# Designing a minibinder for a PqqD family protein

The surface we want to cover is a small sheet of strands, with exposed hydrophobic side chains on its face, a backbone edge available for pairing, and an arginine on a helix nearby. It belongs to a PqqD family protein from Solirubrobacterales.

Target sequence: MPDASLLLAAKVRMPQHVVYRSFPSETVVLNLQTGKYHGLNATAGRMLEVLERADCVRDAAAELAVSYEQAQSAIEADLCTLCSSLLERGLIETDGSSGP

Starting binder, 71 residues: GKSYLERAREILEKYKGKEELSEKDIREIFKELKKYAEFDYIDNGEKFMKWVENNPEVQYKIIEDLRKYLQ

Folding the sequences together gives this model.
Amino acid sequence: MPDASLLLAAKVRMPQHVVYRSFPSETVVLNLQTGKYHGLNATAGRMLEVLERADCVRDAAAELAVSYEQAQSAIEADLCTLCSSLLERGLIETDGSSGP
Amino acid sequence: GKSYLERAREILEKYKGKEELSEKDIREIFKELKKYAEFDYIDNGEKFMKWVENNPEVQYKIIEDLRKYLQ
């Protein structure tokens, strides 16, 4: 798995064959190649939404820290854990050239 | 072998042109899709599969998104 400091600087994107939809209690992530349906709780689903649009994981953590009134370092740890899980399952890819 | 998306296209072809899917349609479509699906939860997969199976609105939204994707 990538080192946490490298992951924080990475831009996250979803492969073309991975789609998702959020519901009030769950987010469904579907890999259209394998037919695997992956469930995320609402918080993890929100994190995924922010990750996809942010310039890098660290920037996503900054936005989420404000929203959840939590320390950015705690959110960063949670995002790295989520990213590692998603990477392991082939649901996201990272770009080593983060943000500007 | 065929991807899940290719299977979904075949299954949904029978409903091409039908704008509104009935509850019976949704159940039949999801039953067919499920044959090619696997369920994983990033912590607790059994609850997630049961939740999807027990919520026709969830099934409907997933099917609706697939139809949109396949246009």

Every structure and outcome here is a model's prediction, and none has been checked at the bench.

The binder lays its strand along target Gly35 to Gly39, while its helices cover target Phe23, Val28, Leu30, Leu32 and Tyr37. Each trial edits the best design so far, which we call the parent.

## The first helix and the face of the sheet

Trial 1 changes binder Leu5 to Lys, Ala37 to Ser and Glu38 to Met, and predicted affinity falls. In the parent, these residues touch target Leu32, Tyr37 and Lys36, respectively. Making the first two polar may spoil their hydrophobic contacts, but the edited binder cannot be placed reliably, so we cannot tell.

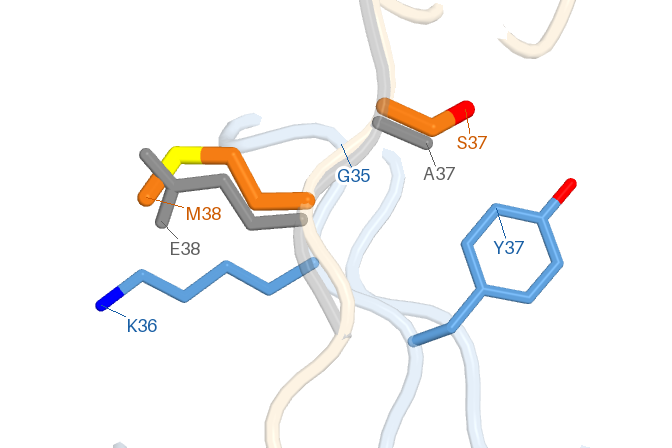
Binder Glu38 to Met and Ala37 to Ser near target Gly35, Lys36 and Tyr37, with old side chains gray, new ones orange and target residues blue. Only one of the repeated predictions is pictured each time, with dashes for its possible hydrogen bonds; a bond that most other predictions lack is treated as absent in the text.

In trial 2, binder Tyr4 to Phe with Asp65 to Glu is disfavored by the calculation. Tyr4 lies against target Leu30, Leu32 and Gly35 and hydrogen bonds to target Tyr37, while Asp65 forms a salt bridge with target Arg21. Glu keeps the charge, but Phe lacks the hydroxyl, a plausible cost. The new pose is too uncertain to confirm it.

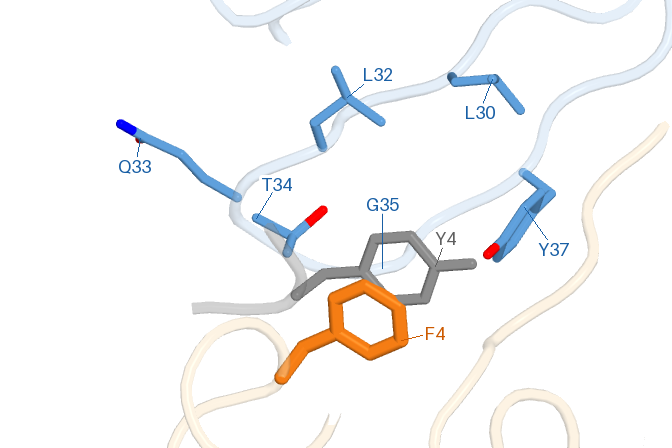
Binder Tyr4 to Phe beside target Leu30, Leu32, Gly35 and Tyr37.

Trial 3 combines binder Ala37 to Gly, Asp40 to Glu and Trp51 to Leu. The predicted effect is negative, with no dependable pose. The parent's Asp40 pairs with target Arg89, and its Trp51 spans target Phe23, Glu26 and Val28. Leu offers less surface than that ring, and Gly removes the methyl that meets target Tyr37. Either loss could matter.

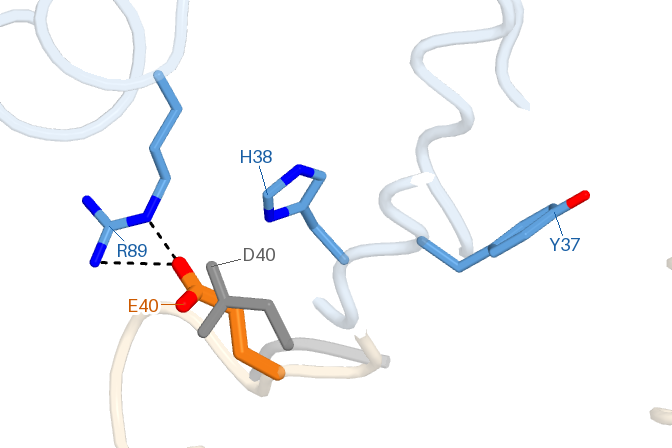
Binder Asp40 to Glu with target Tyr37, His38 and Arg89.

Trial 4 makes one edit, binder Phe48 to Met, and we expect a weaker binder. The ring rests on target Val28, Tyr37, His38 and Gly39, and without it the model finds no convincing arrangement. Met is hydrophobic too, which suggests that a flat, rigid shape matters here.

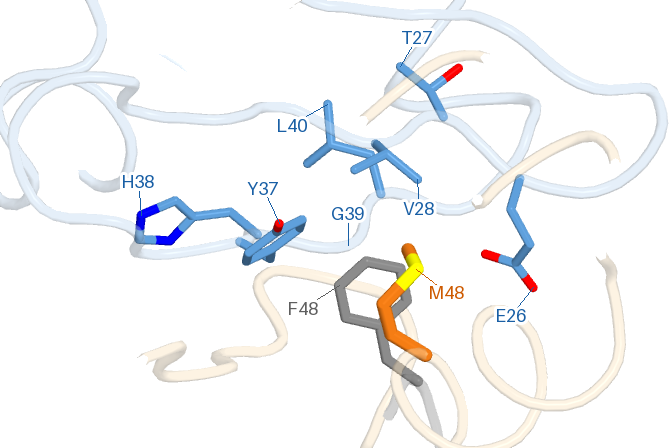
Binder Phe48 to Met over target Val28, Tyr37, His38 and Gly39.

With binder Tyr4 to Met and Tyr41 to Asp in trial 5, predicted affinity drops. Met gives up Tyr4's ring and hydroxyl, and Asp puts a negative charge where Tyr41 hydrogen bonds to target Glu26. The placement is unreliable, so both explanations are tentative. Our parent is still the starting design.

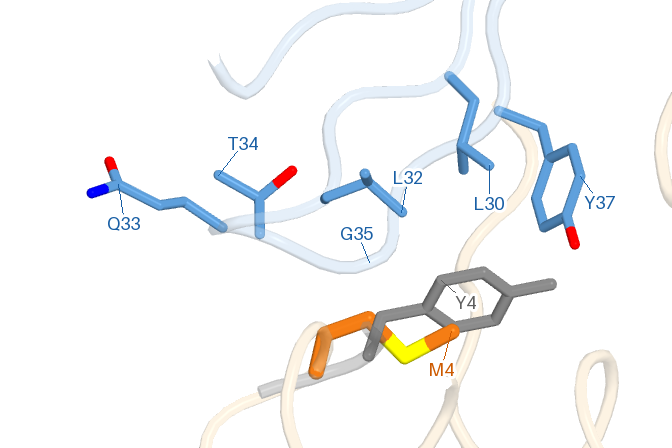
Binder Tyr4 to Met near target Leu30, Leu32 and Tyr37.

## Along the paired strands

Trial 6 brings binder Asp40 to Glu, Asn44 to Gly and Gly45 to Asp, and predicted affinity rises. The longer Glu40 keeps the backbone pairing and salt bridge and now lies against target Arg89, though its side chain leaves target His38. Positions 44 and 45 make no lasting target contact, but could influence the loop's shape. All three edits go forward. Notice that Glu40 also appears in trial 3: a group's result need not describe each member.

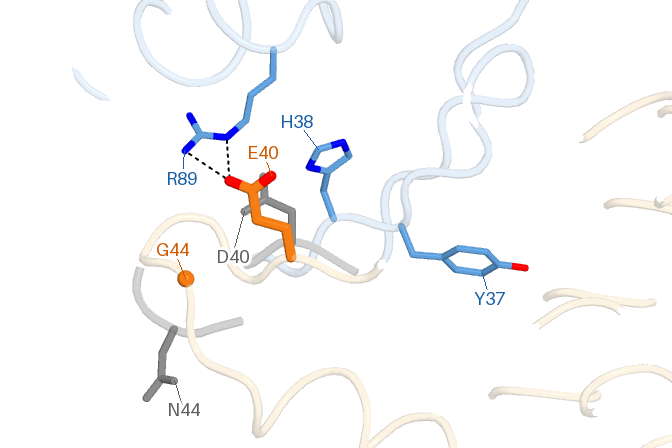
Binder Asp40 to Glu and Asn44 to Gly, with target Tyr37, His38 and Arg89.

Binder Glu38 to Tyr, in trial 7, leaves predicted affinity about level, and the parent stays. Both residues touch target Lys36 and make backbone hydrogen bonds to target Gly35 and Tyr37. Those bonds need no particular side chain, which may explain the tolerance.

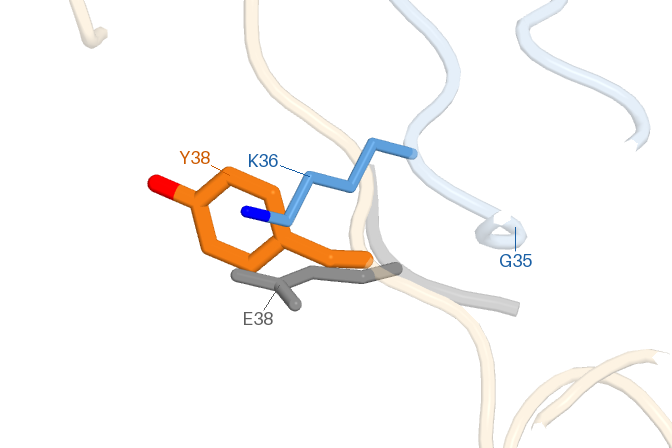
Binder Glu38 to Tyr beside target Gly35 and Lys36.

Trial 8 changes binder Phe39 to His, Glu40 to Val and Tyr41 to Phe, and the calculation disfavors it. Position 39 loses target Tyr37, and position 40 loses both its backbone pairing and its salt bridge to target Arg89. Val40 and Phe41 now meet target Lys36, so the strand appears to have slipped out of register.

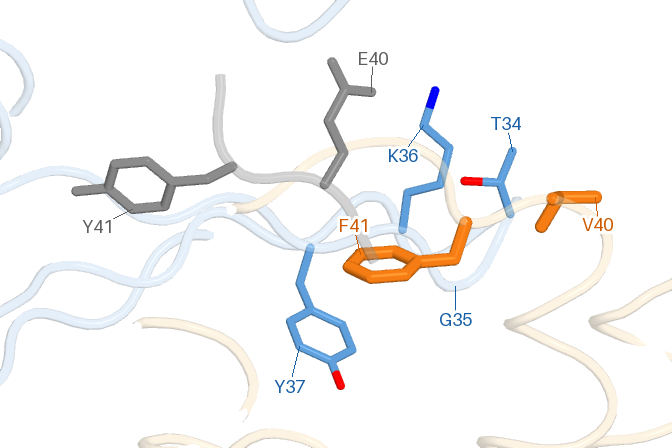
Binder Glu40 to Val and Tyr41 to Phe near target Thr34, Lys36 and Tyr37, with the old binder overlaid on the new pose.

For trial 9, binder Tyr4 to Ser, Glu38 to Val and Lys61 to Glu, the predicted effect is negative. Glu61 replaces a like-charge encounter with target Arg21 by a salt bridge. But Ser4 makes none of the tyrosine's contacts, and Val38 loses the backbone pairing. One attractive charge pair apparently cannot make up for those losses.

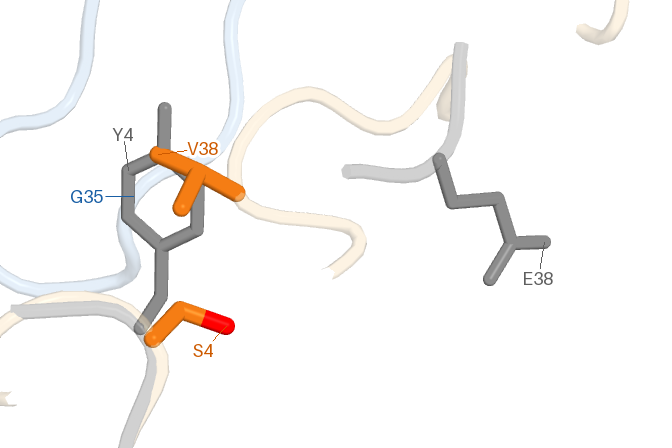
Binder Tyr4 to Ser and Glu38 to Val near target Gly35, with the old binder superimposed on the new pose.

## The helices over the hydrophobic patch

Trial 10 pairs binder Leu33 to Lys with Ile62 to Val, and predicted affinity falls sharply. Leu33 only grazes target Tyr37, while Ile62 sits against it. A charge beside this hydrophobic patch, or a shorter side chain on it, could disturb the packing or the binder's own fold. No trustworthy pose emerges to distinguish these possibilities.

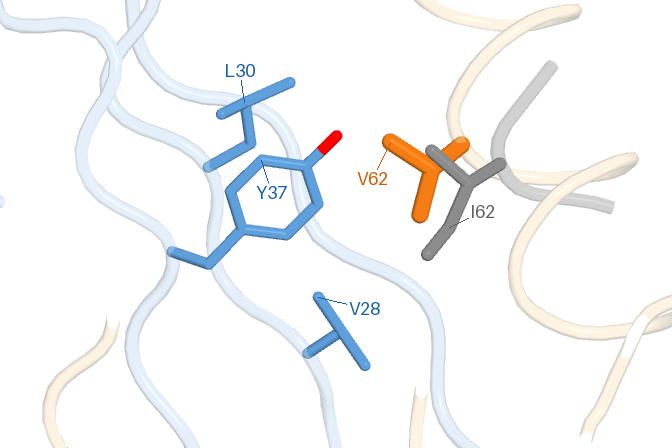
Binder Ile62 to Val near target Val28, Leu30 and Tyr37.

In trial 11, binder Asp45 to Ser, Asp65 to Ser and Leu66 to Ile make little predicted difference. Ser65 gives up the salt bridge to target Arg21, Ile66 fits more closely against target Leu30 and Leu32, and position 45 still has no steady contact. Gains and losses may cancel, and we keep the parent.

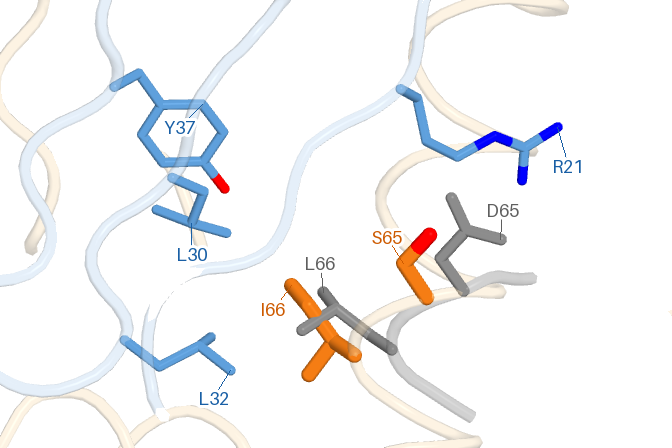
Binder Leu66 to Ile and Asp65 to Ser with target Arg21, Leu30 and Leu32.

## The strand's end and the adjoining loop

Trial 12 is binder Tyr41 to Asn alone, and the calculation favors it. Tyr hydrogen bonds to target Glu26 and the backbone of target Asn41, and touches target Gly39 and Leu40. Asn merely brushes target Gly39. These lost contacts do not explain the gain, though a smaller residue might let the neighboring loop settle. This becomes the parent.

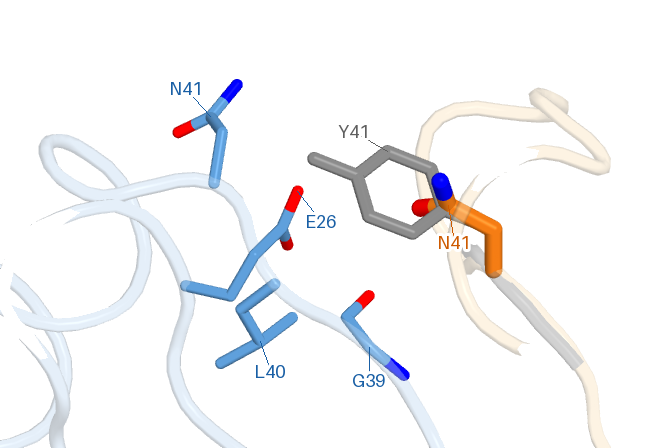
Binder Tyr41 to Asn beside target Glu26, Gly39, Leu40 and Asn41.

Trial 13 changes binder Ala37 to Val, Asp43 to Ser and Asp65 to Glu, giving what is expected to be a stronger binder. Asp43 already hydrogen bonds to target Asn41; with Ser, the loop makes backbone-to-backbone bonds with both target Gly39 and Asn41, extending the pairing. Glu65 keeps the salt bridge to target Arg21 and reaches target Val19, while Val37 stays on target Tyr37. We carry all three forward without knowing their separate shares.

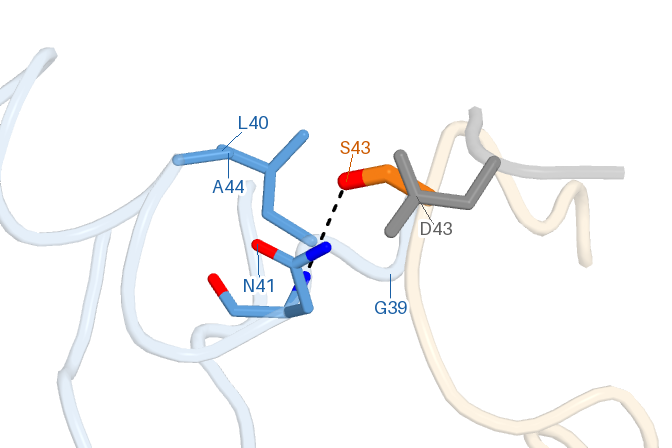
Binder Asp43 to Ser near target Gly39, Leu40 and Asn41.

Trial 14 returns binder Val37 to Ala and changes Ile42 to Leu. Predicted affinity rises, and this is our new parent. Position 37 still meets target Tyr37, and position 42 still touches target His38, Leu40 and Arg89. Leu branches farther from the backbone and may fit better, but the unchanged partners cannot establish that. Elsewhere, binder Glu65 gains target Leu30 and Leu32, as binder Tyr4 and Leu5 leave Leu32.

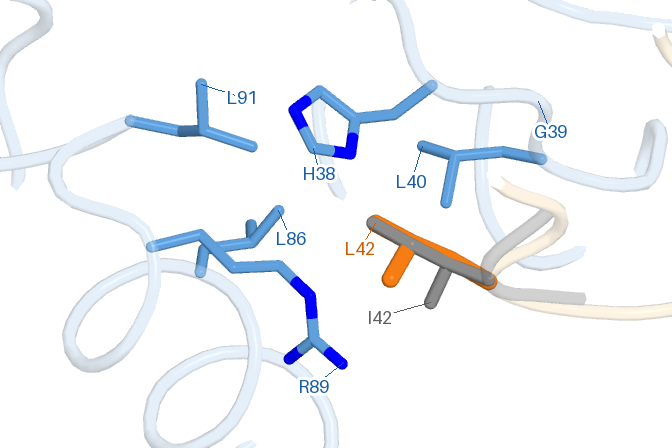
Binder Ile42 to Leu among target His38, Leu40, Leu86 and Arg89.

## Around the rim and back to the sheet

With binder Tyr4 to Phe, Glu40 to Asp and Tyr69 to Phe in trial 15, the predicted effect is strongly negative. Phe4 loses the hydrogen bond and packing with target Tyr37. Asp40 keeps its salt bridge but no longer lies against target Arg89, while Phe69 retains target His17 and Leu32. The first two changes echo trials 2 and 6, though neither is isolated.

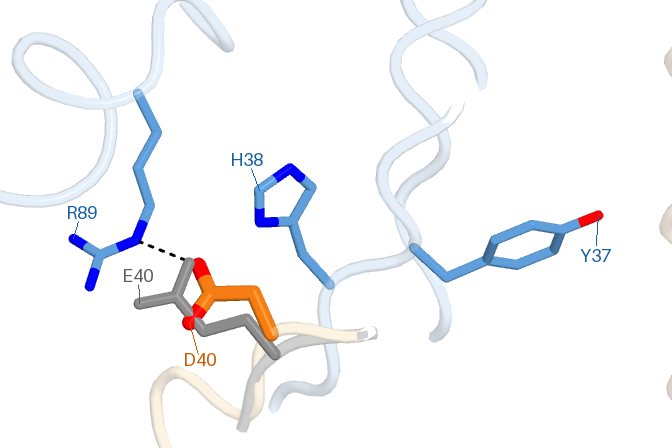
Binder Glu40 to Asp with target Tyr37, His38 and Arg89.

Trial 16, binder Leu5 to Val, Phe48 to Asn and Glu57 to Phe, is disfavored by the calculation. Positions 5 and 57 keep their partners, target Gln33 and Phe23. Asn48, however, abandons the ring's seat on the sheet to hydrogen bond with target Glu26, and binder Trp51 loses target Phe23 and Glu26. As in trial 4, the ring seems hard to replace.

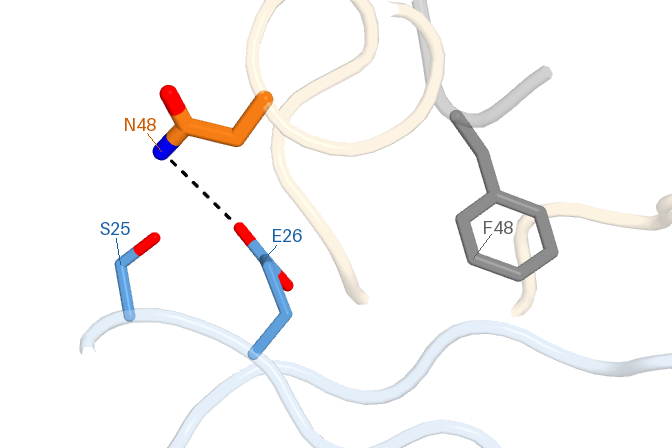
Binder Phe48 to Asn near target Ser25 and Glu26, with the old binder overlaid on the new pose.

Trial 17 changes binder Leu5 to His, Leu42 to Ile and Glu65 to Phe, and we expect a much weaker binder. His5 trades contact with target Gln33 for a backbone bond to target Leu32, and Ile42 keeps the same partners. Phe65 leaves target Leu30 and Leu32 for Tyr20 and Arg21, while binder Ile62 also loses Leu30. The bulky ring may unseat this helix, although reversing the Leu42 edit could contribute too.

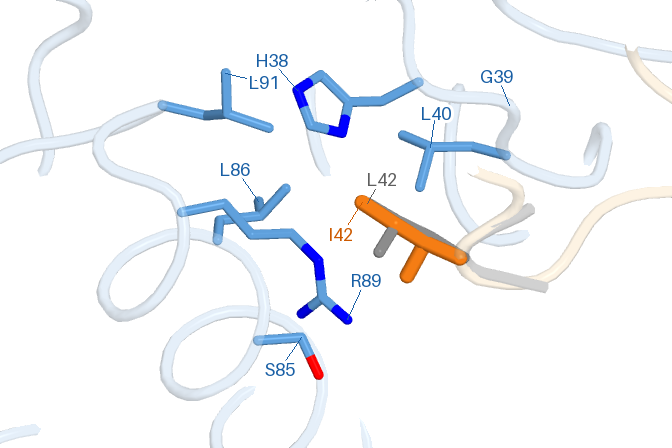
Binder Leu42 to Ile among target His38, Leu40, Leu86 and Arg89.

In trial 18, binder Asn41 to Asp and Leu66 to Met leave predicted affinity essentially unchanged, so the parent stands. Met66 touches target Leu32 as Leu does. Asp41 approaches the like-charged target Glu26, and binder Ser43 loses a backbone bond while gaining packing, with no evident net cost.

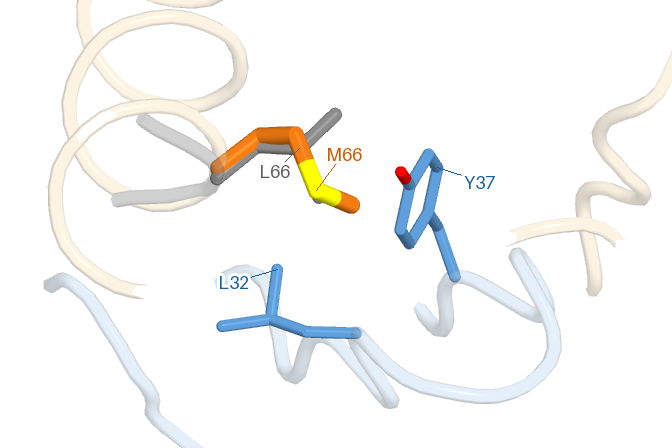
Binder Leu66 to Met beside target Leu32 and Tyr37.

## The whole interface

The best design comes from trial 14. It has a confidently modelled interface and is predicted to bind far better than the start.

Final binder: GKSYLERAREILEKYKGKEELSEKDIREIFKELKKYAEFENLSGDEKFMKWVENNPEVQYKIIEELRKYLQ

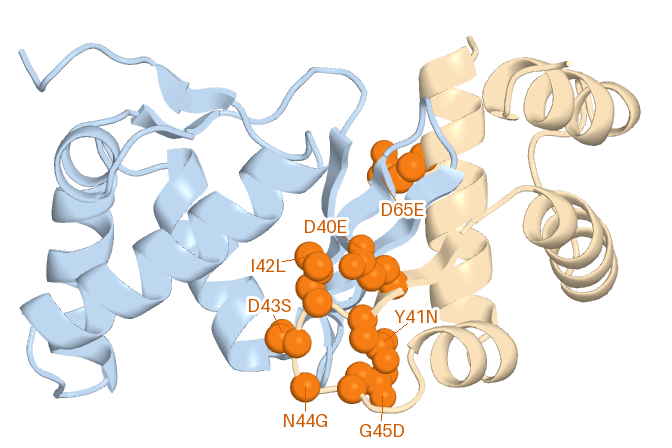
The final complex, with the target pale blue, the binder pale orange and side chains that differ from the start as orange spheres.

So what does this target want? The predictions favor a binder whose positions 38 to 43 pair with the backbone from target Gly35 to Asn41. Along that stretch, they favor Glu40 against target Arg89, Asn over Tyr at 41, Leu42 beside target His38 and Leu40, and Ser43 in the loop. Of these, only the preference at 41 rests on a single edit.

Over the sheet, they favor the aromatic Phe48 and, on evidence from grouped edits, Tyr4 with its hydroxyl toward target Tyr37, the broad ring of Trp51, hydrophobic Phe39 and Ile62, and the long, flexible Glu65. Binder positions 38 and 66 tolerate some substitution. The calculations argue against removing those rings or disrupting the strand pairing and, less certainly, against a charge at binder position 33 or a bulky aromatic at 65.